# Side-chain changes in a minibinder against a 3-keto-disaccharide hydrolase domain

The target is a 3-keto-disaccharide hydrolase domain-containing protein from Bacteroidota, and the binder is a 67-residue helical miniprotein.

Target sequence: MKKLFVILGILLVCDTYAQQMKPLFNGKDLTGWYSFLKSEGKNNDSAGVFSVKDGLLHVTGKEFGYIVTNKKFNDFHLVAEFKWGERKYPPRENRVRDNGILYCVADSDRVWPRAIECQIQEGDCGDFWLIDSVTLIIEGTQTQATKNTRVAKKKDNEKPTGEWNRLEIIFKNGKCTHIMNGVVVNEGTDASLHTGRILVQSEGAEIYYRKIEIEEL

Starting binder sequence: MSRVEEIAELASDAELPFQFSRKEQKLFAKVIKALSEEDFQELKRYILNQDEVGVLNFLDRKAAERQ

Backbone model:
């Protein structure tokens, strides 16, 4: 007995109708985000660590903390464009500049919550940080579940300090891909996290973002 | 558990968010491994007191002593 398969060929042209990249940062204010500062707590940014001016998200770096989305995301493609500023603050005065985008961020506020990080740090952009027992498979080997596990990028393609860099994060079916200026610099599979918020750090160095966009996959 | 892993756990529990550069991480791992027991306990005291500047000044000083 033969089974008839009906092929709906035209219905699968939806790639041209897939969701487009949408602003996660709107260029005007922090609608859709809230702030948390280690020293001041949630939505109490008295020093103006996070602000929007001239279409730019300005992170002064004065205090350790973050902005984080109110919304959670599963699978996604994120694009961010960033440029280092001039200023550095304690404890980072004599160190390389540091920031980062965290994804699959846990609901509890702390510095830093359980998450996967795409590192943004002079010389180390695209490294993984796996925060609070998070694991990946890297080249067939599962990482150790520690408080802070680092996985170095495999390639380097960041632009010099003072130039705009384009960072992409693709998270799909537990696969994490970090892309710097169009080049895949790091990847892992079988992430131990599958959903959560998206977070932009403040870590003692001034940084500007002109774009943060997301497409849910 | 290694000294470096112990320090990383203590720092995380104290909410001291030291995400050192790869270069710094290698340097400070060597420093921490080489500390006397007295100095290692002193480093832990800085961490437990949430003294971020104290931790960094201590590590920088010990790194310089190794030069």
């Amino acid at each position: 007995m033969k089974k008839l398969f009906v092929i709906l060929g035209i219905l699968l042209v939806c790639d041209t109708y897939a969701q487009q990249m949408k602003p996660l940062f709107n260029g005007k204010d922090l609608t859709g985000w809230y702030s948390f500062l280690k020293s001041e707590g949630k939505n109490n940014d008295s020093a103006g660590v996070f602000s929007v001016k001239d279409g730019l998200l300005h992170v002064t770096g004065k205090e350790f903390g973050y902005i984080v989305t109110n919304k959670k995301f599963n699978d996604f493609h994120l694009v961010a464009e960033f440029k280092w500023g001039e200023r550095k603050y304690p404890p980072r005065e004599n160190r390389v500049r540091d920031n980062g985008i965290l994804y699959c961020v846990a609901d509890s506020d702390r510095v830093w919550p359980r998450a996967i990080e795409c590192q943004i740090q002079e010389g180390d952009c695209g490294d993984f940080w796996l925060i609070d027992s998070v694991t990946l498979i890297i080249e067939g080997t599962q990482t150790q579940a520690t408080k802070n596990t680092r996985v170095a990028k495999k390639k380097d393609n960041e632009k010099p300090t003072g130039e705009w860099n384009r960072l992409e994060i693709i998270f799909k079916n537990g696969k994490c891909t970090h892309i710097m200026n169009g080049v895949v610099v790091n990847e892992g599979t079988d992430a131990s996290l599958h959903t959560g918020r998206i977070l932009v750090q403040s870590e003692g160095a001034e940084i500007y973002y002109r774009k943060i966009e997301i497409e849910e996959l | 558990m290694s000294r470096v892993e112990e320090i990383a756990e203590l720092a995380s529990d104290a909410e001291l968010p030291f995400q050192f550069s790869r270069k710094e991480q290698k340097l400070f791992a060597k420093v921490i491994k080489a500390l006397s027991e007295e100095d290692f306990q002193e480093l832990k005291r800085y961490i437990l007191n949430q003294d971020e500047v104290g931790v960094l000044n201590f590590l920088d000083r010990k790194a310089a002593e190794r030069q």

The site combines strands and loops. A binder loop lays Pro17 against target Phe64, Val111 and Trp112, and extends Gln19 toward target Glu117 and Trp129. The binder's helices supply charge pairs: Asp13 with target Lys147, Arg22 with target Asp124 and Asp127, Glu52 with target Lys38, and both Glu24 and Asp60 with target Arg95.

All structures and binding effects here are computed estimates, untested by experiment. Each variant is made from, and compared with, the best design so far, called the parent sequence.

## Leu56Ala

Binder Leu56, in helix 4, rests against target Pro91. The binder with Leu56Ala is predicted to bind far more avidly than the starting design and becomes the parent sequence. Ala56 only grazes target Pro91 and Arg95, while binder Phe18 and Val53 settle onto Pro91 and Phe20 onto Arg95. A smaller side chain probably lets these neighbors seat better, although binder Gln19 loses hydrogen bonds to target Glu117 and Gln201.

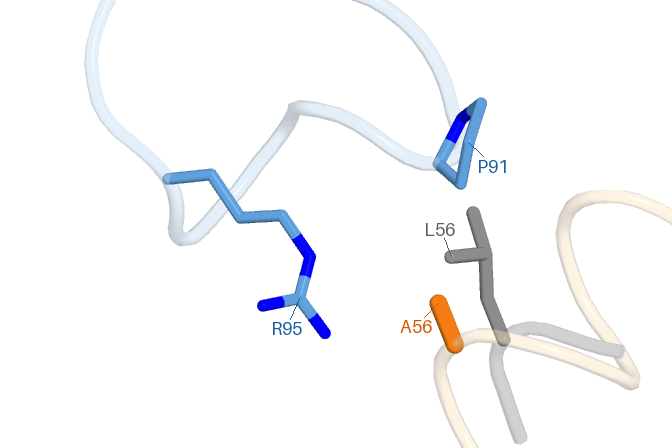
Leu56Ala near target Pro91 and Arg95, with the old side chain gray, the new one orange and target residues blue. Dashes in these pictures mark polar contacts in a single prediction; some don't hold up in repeat predictions, and the text doesn't count them.

## Val53Leu and Ala56Leu

In helix 4, binder Val53 touches target Pro91 and Ala56 lies just beside it. Modeling places the double leucine variant far below the parent sequence. Both leucines contact Pro91 and Leu56 reaches target Arg95, but binder Pro17 loses its backbone hydrogen bond to target Trp112. Bulk at position 56 may again hinder seating; the share due to Val53Leu is unknown.

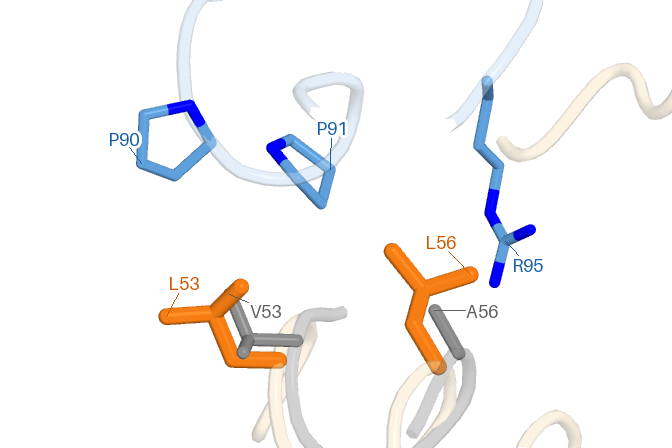
Val53Leu and Ala56Leu with target Pro90, Pro91 and Arg95.

## Glu24Ile

Binder Glu24, in helix 2, forms a salt bridge with target Arg95. For Glu24Ile, binding is expected to fall sharply. The variant cannot be placed reliably on the target, so its contacts are unknown. Losing a charged partner for Arg95 is a plausible cause.

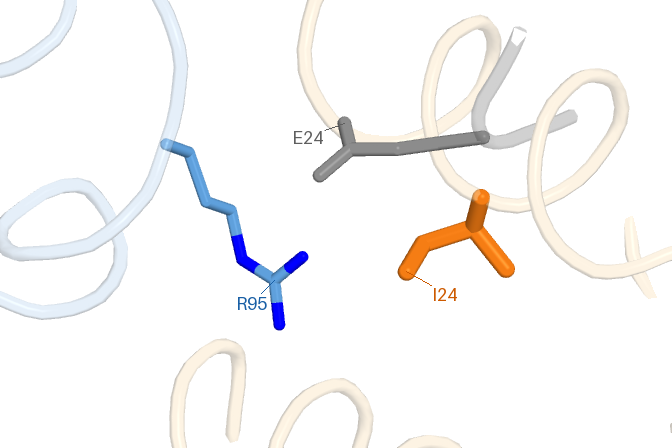
Glu24Ile near target Arg95, with the variant laid onto the earlier design's pose.

## Gln19Arg

Gln19, in the binder loop, hydrogen-bonds to target Trp129, leans against it, and makes a backbone hydrogen bond to target Gln121. With Gln19Arg, the binder is predicted to bind more avidly, and the mutation is carried forward. Arg19 keeps the packing and backbone bond, adding a salt bridge to target Glu117 and hydrogen bonds to target Asn148 and Arg92. A long, positive side chain appears to suit this acidic and aromatic patch.

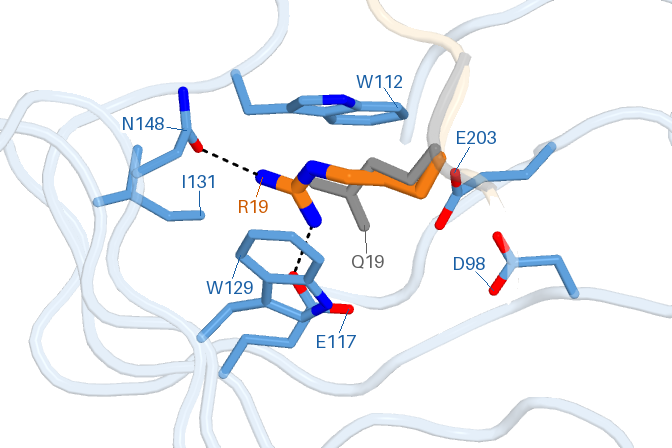
Gln19Arg among target residues including Glu117, Trp129, Asn148 and Glu203.

## Phe20Ile and Glu24Met

Phe20 in the binder loop lies against target Arg95 and bonds through its backbone to target Arg150, while Glu24 pairs with Arg95. The prediction puts Phe20Ile with Glu24Met far below the parent sequence. Both new side chains merely brush Arg95, which binder Phe28 now contacts. Weaker aromatic and ionic support for this arginine probably matters, but the two effects cannot be separated.

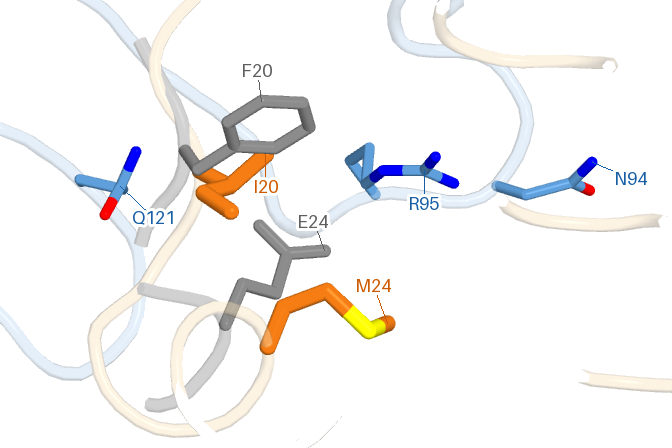
Phe20Ile and Glu24Met with target Asn94, Arg95 and Gln121.

## Arg19Met and Asp60Gln

Binder Arg19 pairs with target Glu117, and Asp60 in helix 4 with target Arg95. For Arg19Met with Asp60Gln, the model expects binding to drop steeply. Met19 lies against target Trp112 and Trp129, while Gln60 touches Arg95 and hydrogen-bonds to the backbone of target Asn94. These neutral contacts seem a poor exchange for the salt bridges, and binder Asp13 also loses its pairing with target Lys147.

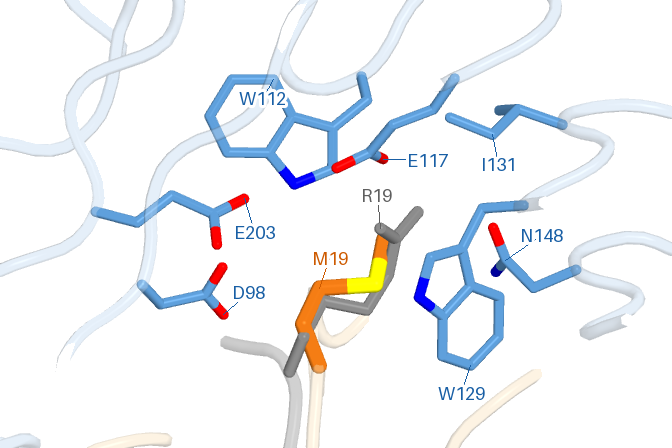
Arg19Met among target residues including Trp112, Glu117 and Trp129.

## Pro17Ile

Binder Pro17 nestles among target Lys38, Phe64, Val111 and Trp112, with a backbone hydrogen bond to Trp112. The Pro17Ile binder is expected to bind less avidly than the parent sequence. Isoleucine keeps the hydrophobic partners but loses Lys38 and the hydrogen bond, suggesting that the proline ring helps shape the loop.

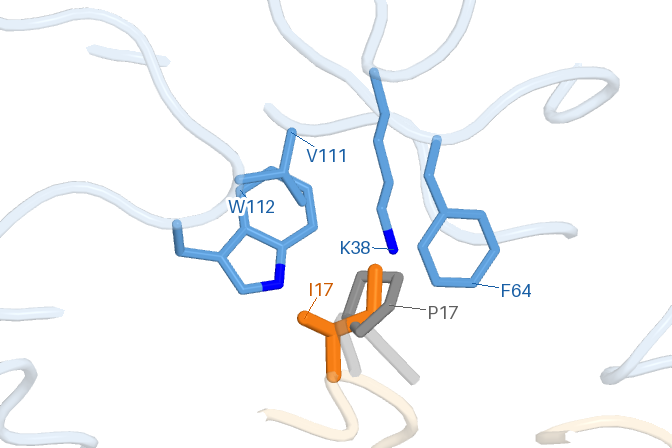
Pro17Ile with target Lys38, Phe64, Val111 and Trp112.

## Arg22Lys

Binder Arg22, in helix 2, bridges target Asp124 and Asp127, close to the target's positive Arg150 and Lys153. Modeling places Arg22Lys below the parent sequence. Lysine retains a backbone bond to Asp124 and contact with target Ala152, but neither salt bridge. Spanning the acids probably takes arginine's broad guanidinium group as well as its charge.

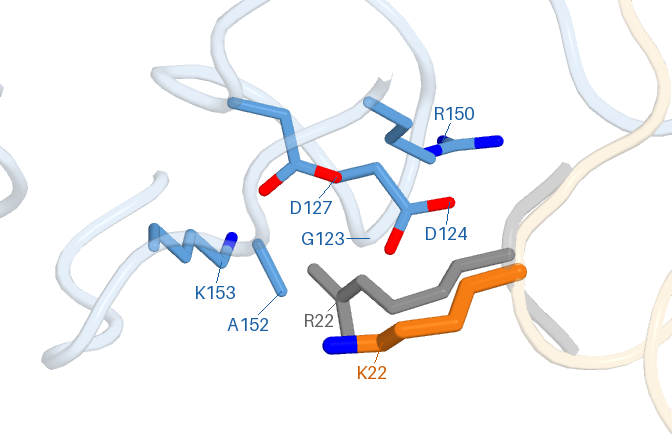
Arg22Lys among target residues including Asp124, Asp127, Arg150 and Ala152.

## Glu52Val

Binder Glu52, in helix 4, pairs with target Lys38. For Glu52Val, binding is expected to hold about level, and the parent sequence keeps Glu52. Val52 meets target Pro91, as does binder Ala56, while binder Glu15 takes over the salt bridge to Lys38. These gains may offset the loss.

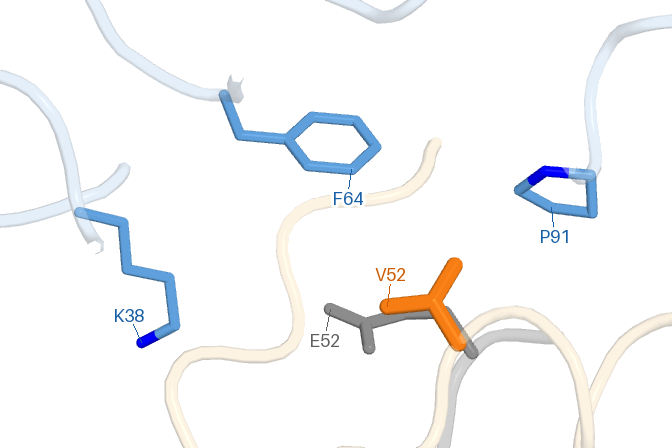
Glu52Val with target Lys38, Phe64 and Pro91.

## Leu16Val and Phe18Ile

In the binder loop, Leu16 has no lasting target contact, whereas Phe18 touches target Phe64, Pro91, Arg92 and Arg95. The binder with Leu16Val and Phe18Ile is predicted to bind more avidly and becomes the parent sequence. Val16 skims target Lys38, and Ile18 keeps only Pro91. Elsewhere, binder Glu9, Glu15 and Arg19 gain contacts with target Lys147, Val111 and Glu203, respectively, so the pair may improve the overall fit.

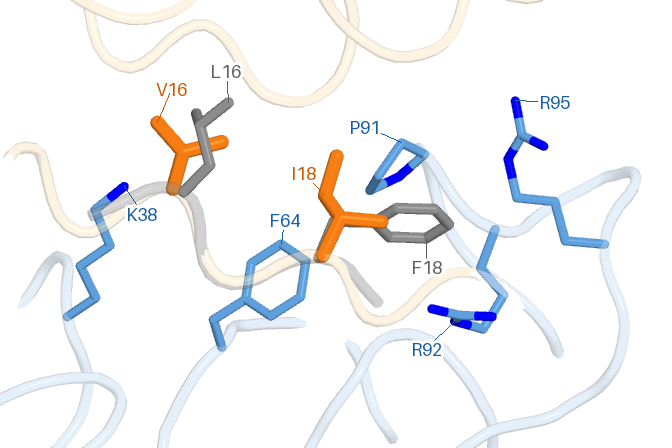
Leu16Val and Phe18Ile with target Lys38, Phe64, Pro91, Arg92 and Arg95.

## Val16Leu

Binder Val16 lightly touches target Lys38, and Val16Leu restores leucine while leaving Ile18. The prediction places this variant below the parent sequence. Leu16 finds no stable partner, binder Glu15 loses its backbone bond to Lys38, and Arg19 loses contact with target Glu203. Valine thus contributes in this background, perhaps because its beta-branching constrains the loop.

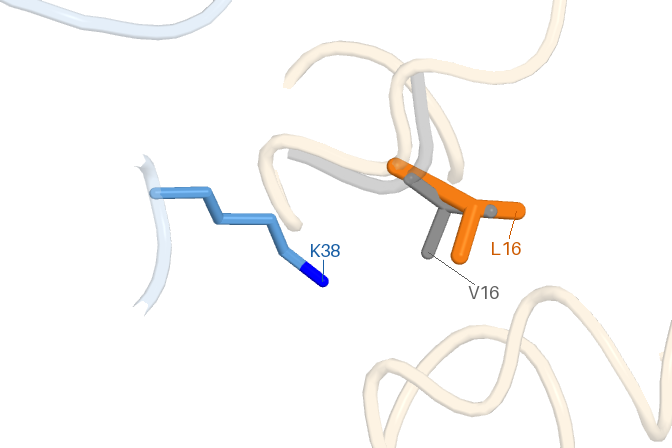
Val16Leu near target Lys38.

## Glu9Lys and Glu52Asp

Binder Glu9, in helix 1, lies against target Lys147, while Glu52 pairs with target Lys38 and touches Phe64. For Glu9Lys with Glu52Asp, the model expects binding to fall. Lys9 has no steady partner, and Asp52 contacts target Pro91 instead. Repulsion from Lys147 or the shorter reach of aspartate could be responsible.

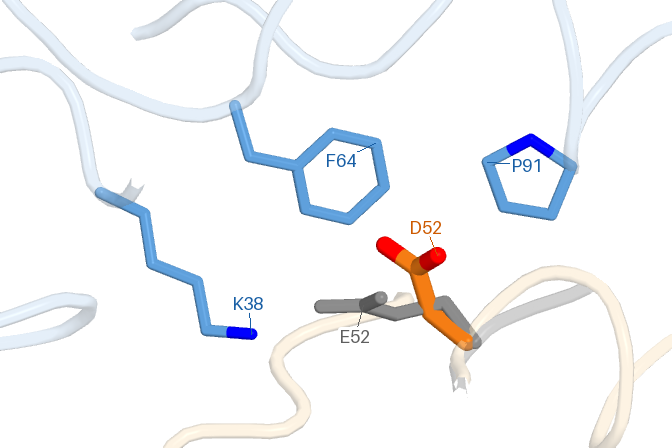
Glu52Asp with target Lys38, Phe64 and Pro91.

## Phe20Ala

Binder Phe20 sets its side chain against target Arg95. The Phe20Ala binder is predicted to bind far less avidly than the parent sequence. The backbone bond to target Arg150 survives, but the packing is lost, as are the binder loop's backbone bonds to target Trp112 and Gln121. Binder Glu24 and Phe28 close in on Arg95, apparently without replacing the ring's support for the loop.

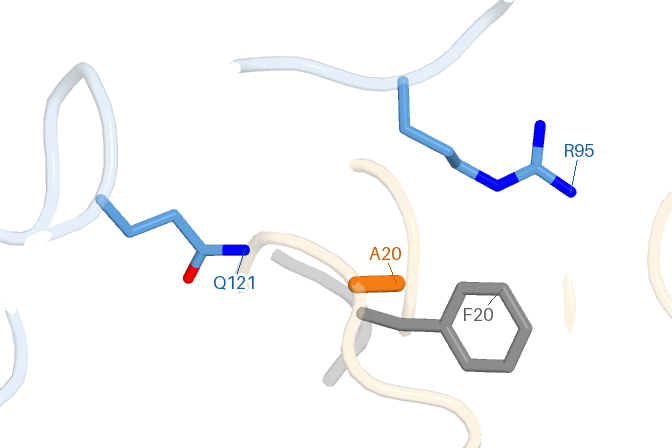
Phe20Ala with target Arg95 and Gln121.

## Gln50Asn and Ala56Arg

Binder Gln50, in the loop before helix 4, grazes target Lys38, and Ala56 now makes a backbone hydrogen bond to target Arg95. Modeling puts Gln50Asn with Ala56Arg far below the parent sequence, and no dependable binding geometry emerges. A large positive residue near Arg95 could both crowd and repel it, though Gln50Asn may also contribute.

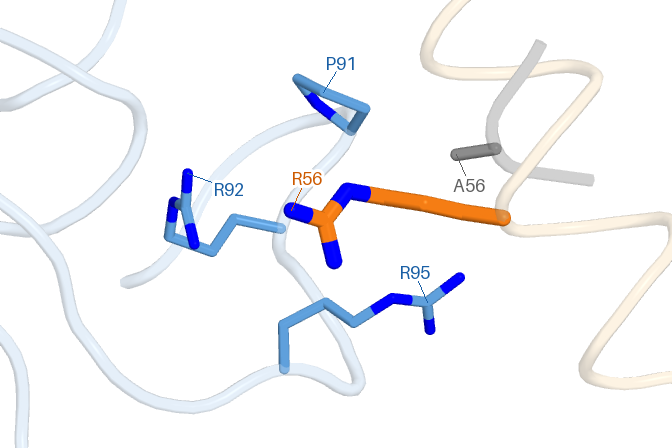
Ala56Arg with target Pro91, Arg92 and Arg95.

## Glu9Asn

Binder Glu9 rests on target Lys147. For Glu9Asn, predicted binding stays about the same, and the parent sequence is unchanged. Asn9 keeps the contact, suggesting that a negative charge is dispensable here.

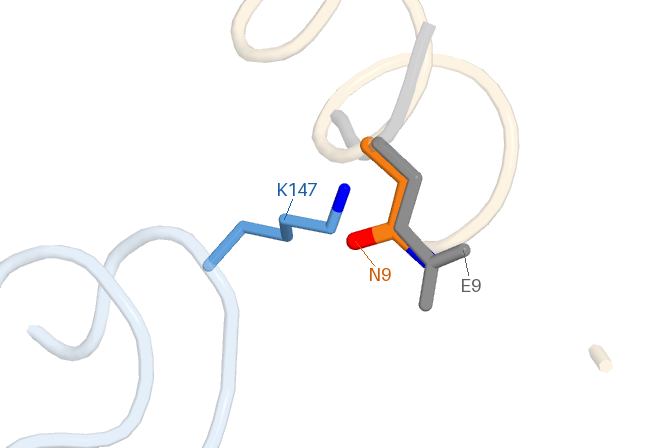
Glu9Asn near target Lys147.

## Glu9Gly and Arg19Tyr

Binder Glu9 touches target Lys147, while Arg19 pairs with target Glu117 beside Trp129 and Glu203. With Glu9Gly and Arg19Tyr, the binder is expected to bind less avidly than the parent sequence. Gly9 scarcely reaches Lys147. Tyr19 fits against target Trp112, Glu117, Trp129 and Ile131 but forms no salt bridge, and binder Pro17 loses contact with target Phe64. The missing charge pair may be the cause, or glycine may loosen helix 1.

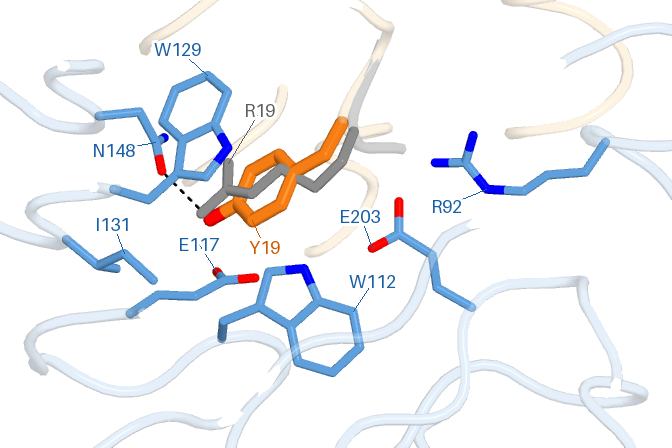
Arg19Tyr among target residues including Trp112, Glu117, Trp129 and Ile131.

## Asp60Ser

Binder Asp60 forms a salt bridge with target Arg95. The prediction places Asp60Ser below the parent sequence. Ser60 makes no sustained contact, and binder Ser12 shifts from target Arg110 and Lys147 to Asn148. Short, neutral serine probably cannot secure helix 4 to Arg95.

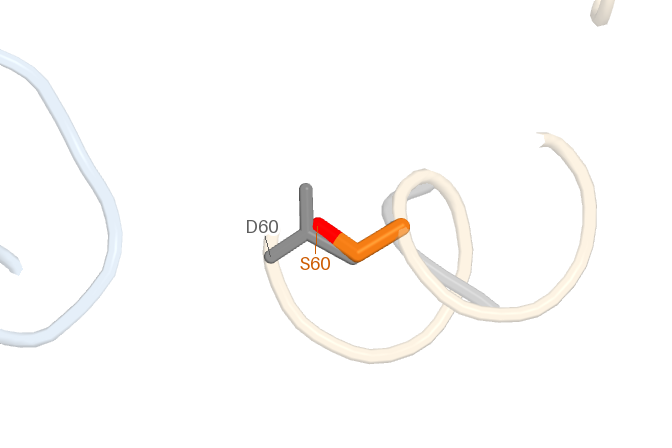
Asp60Ser with the old binder laid onto the new pose and no target residue near enough to draw.

## Glu15Arg and Glu52Asp

Glu15 in the binder loop touches target Arg110 and hydrogen-bonds to target Lys38 and Val111, while Glu52 contacts Lys38 and target Phe64. For Glu15Arg with Glu52Asp, the model expects binding to weaken. Arg15 retains only its backbone bond to Lys38, and Asp52 keeps the salt bridge but leaves Phe64. A positive charge near Arg110 may be unfavorable, although the shorter acid could share the cost.

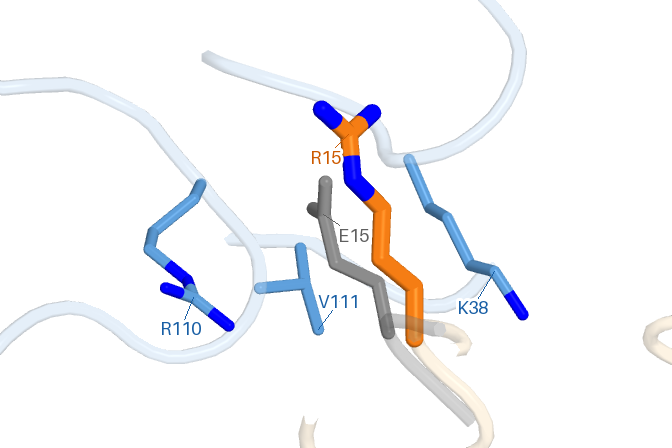
Glu15Arg with target Lys38, Arg110 and Val111.

## The design with Leu16Val, Phe18Ile, Gln19Arg and Leu56Ala

The best design overall carries these four mutations. It is predicted to bind far better than the starting design, and its interface is modeled with confidence.

Final binder sequence: MSRVEEIAELASDAEVPIRFSRKEQKLFAKVIKALSEEDFQELKRYILNQDEVGVANFLDRKAAERQ

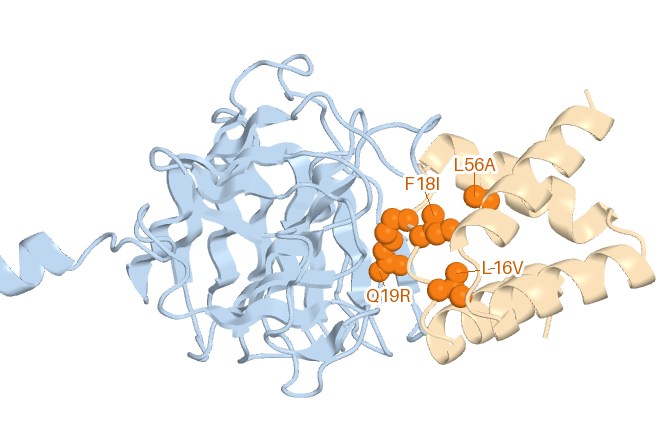
The whole final complex, with the target pale blue, the binder pale orange and side chains that differ from the start as orange spheres.

## What this target wants from a binder

The predictions favor a well-shaped binder loop, with valine at 16, proline at 17 against the target's hydrophobic patch, arginine at 19 reaching target Glu117, and phenylalanine at 20 against target Arg95. Isoleucine is accommodated at 18, though its own benefit is unproven.

On the binder's helices, they favor arginine at 22 for target Asp124 and Asp127, acidic residues at 24 and 60 for target Arg95, and a small residue at 56. Positions 9 and 52 are more permissive, accepting asparagine and valine, respectively.

The modeled results argue against adding bulk at 56, removing the ring at 17 or 20, substituting lysine at 22, or neutralizing the acids around target Arg95. Positive residues at binder positions 9 and 15 also look unfavorable, with less certainty, since each appears only alongside Glu52Asp.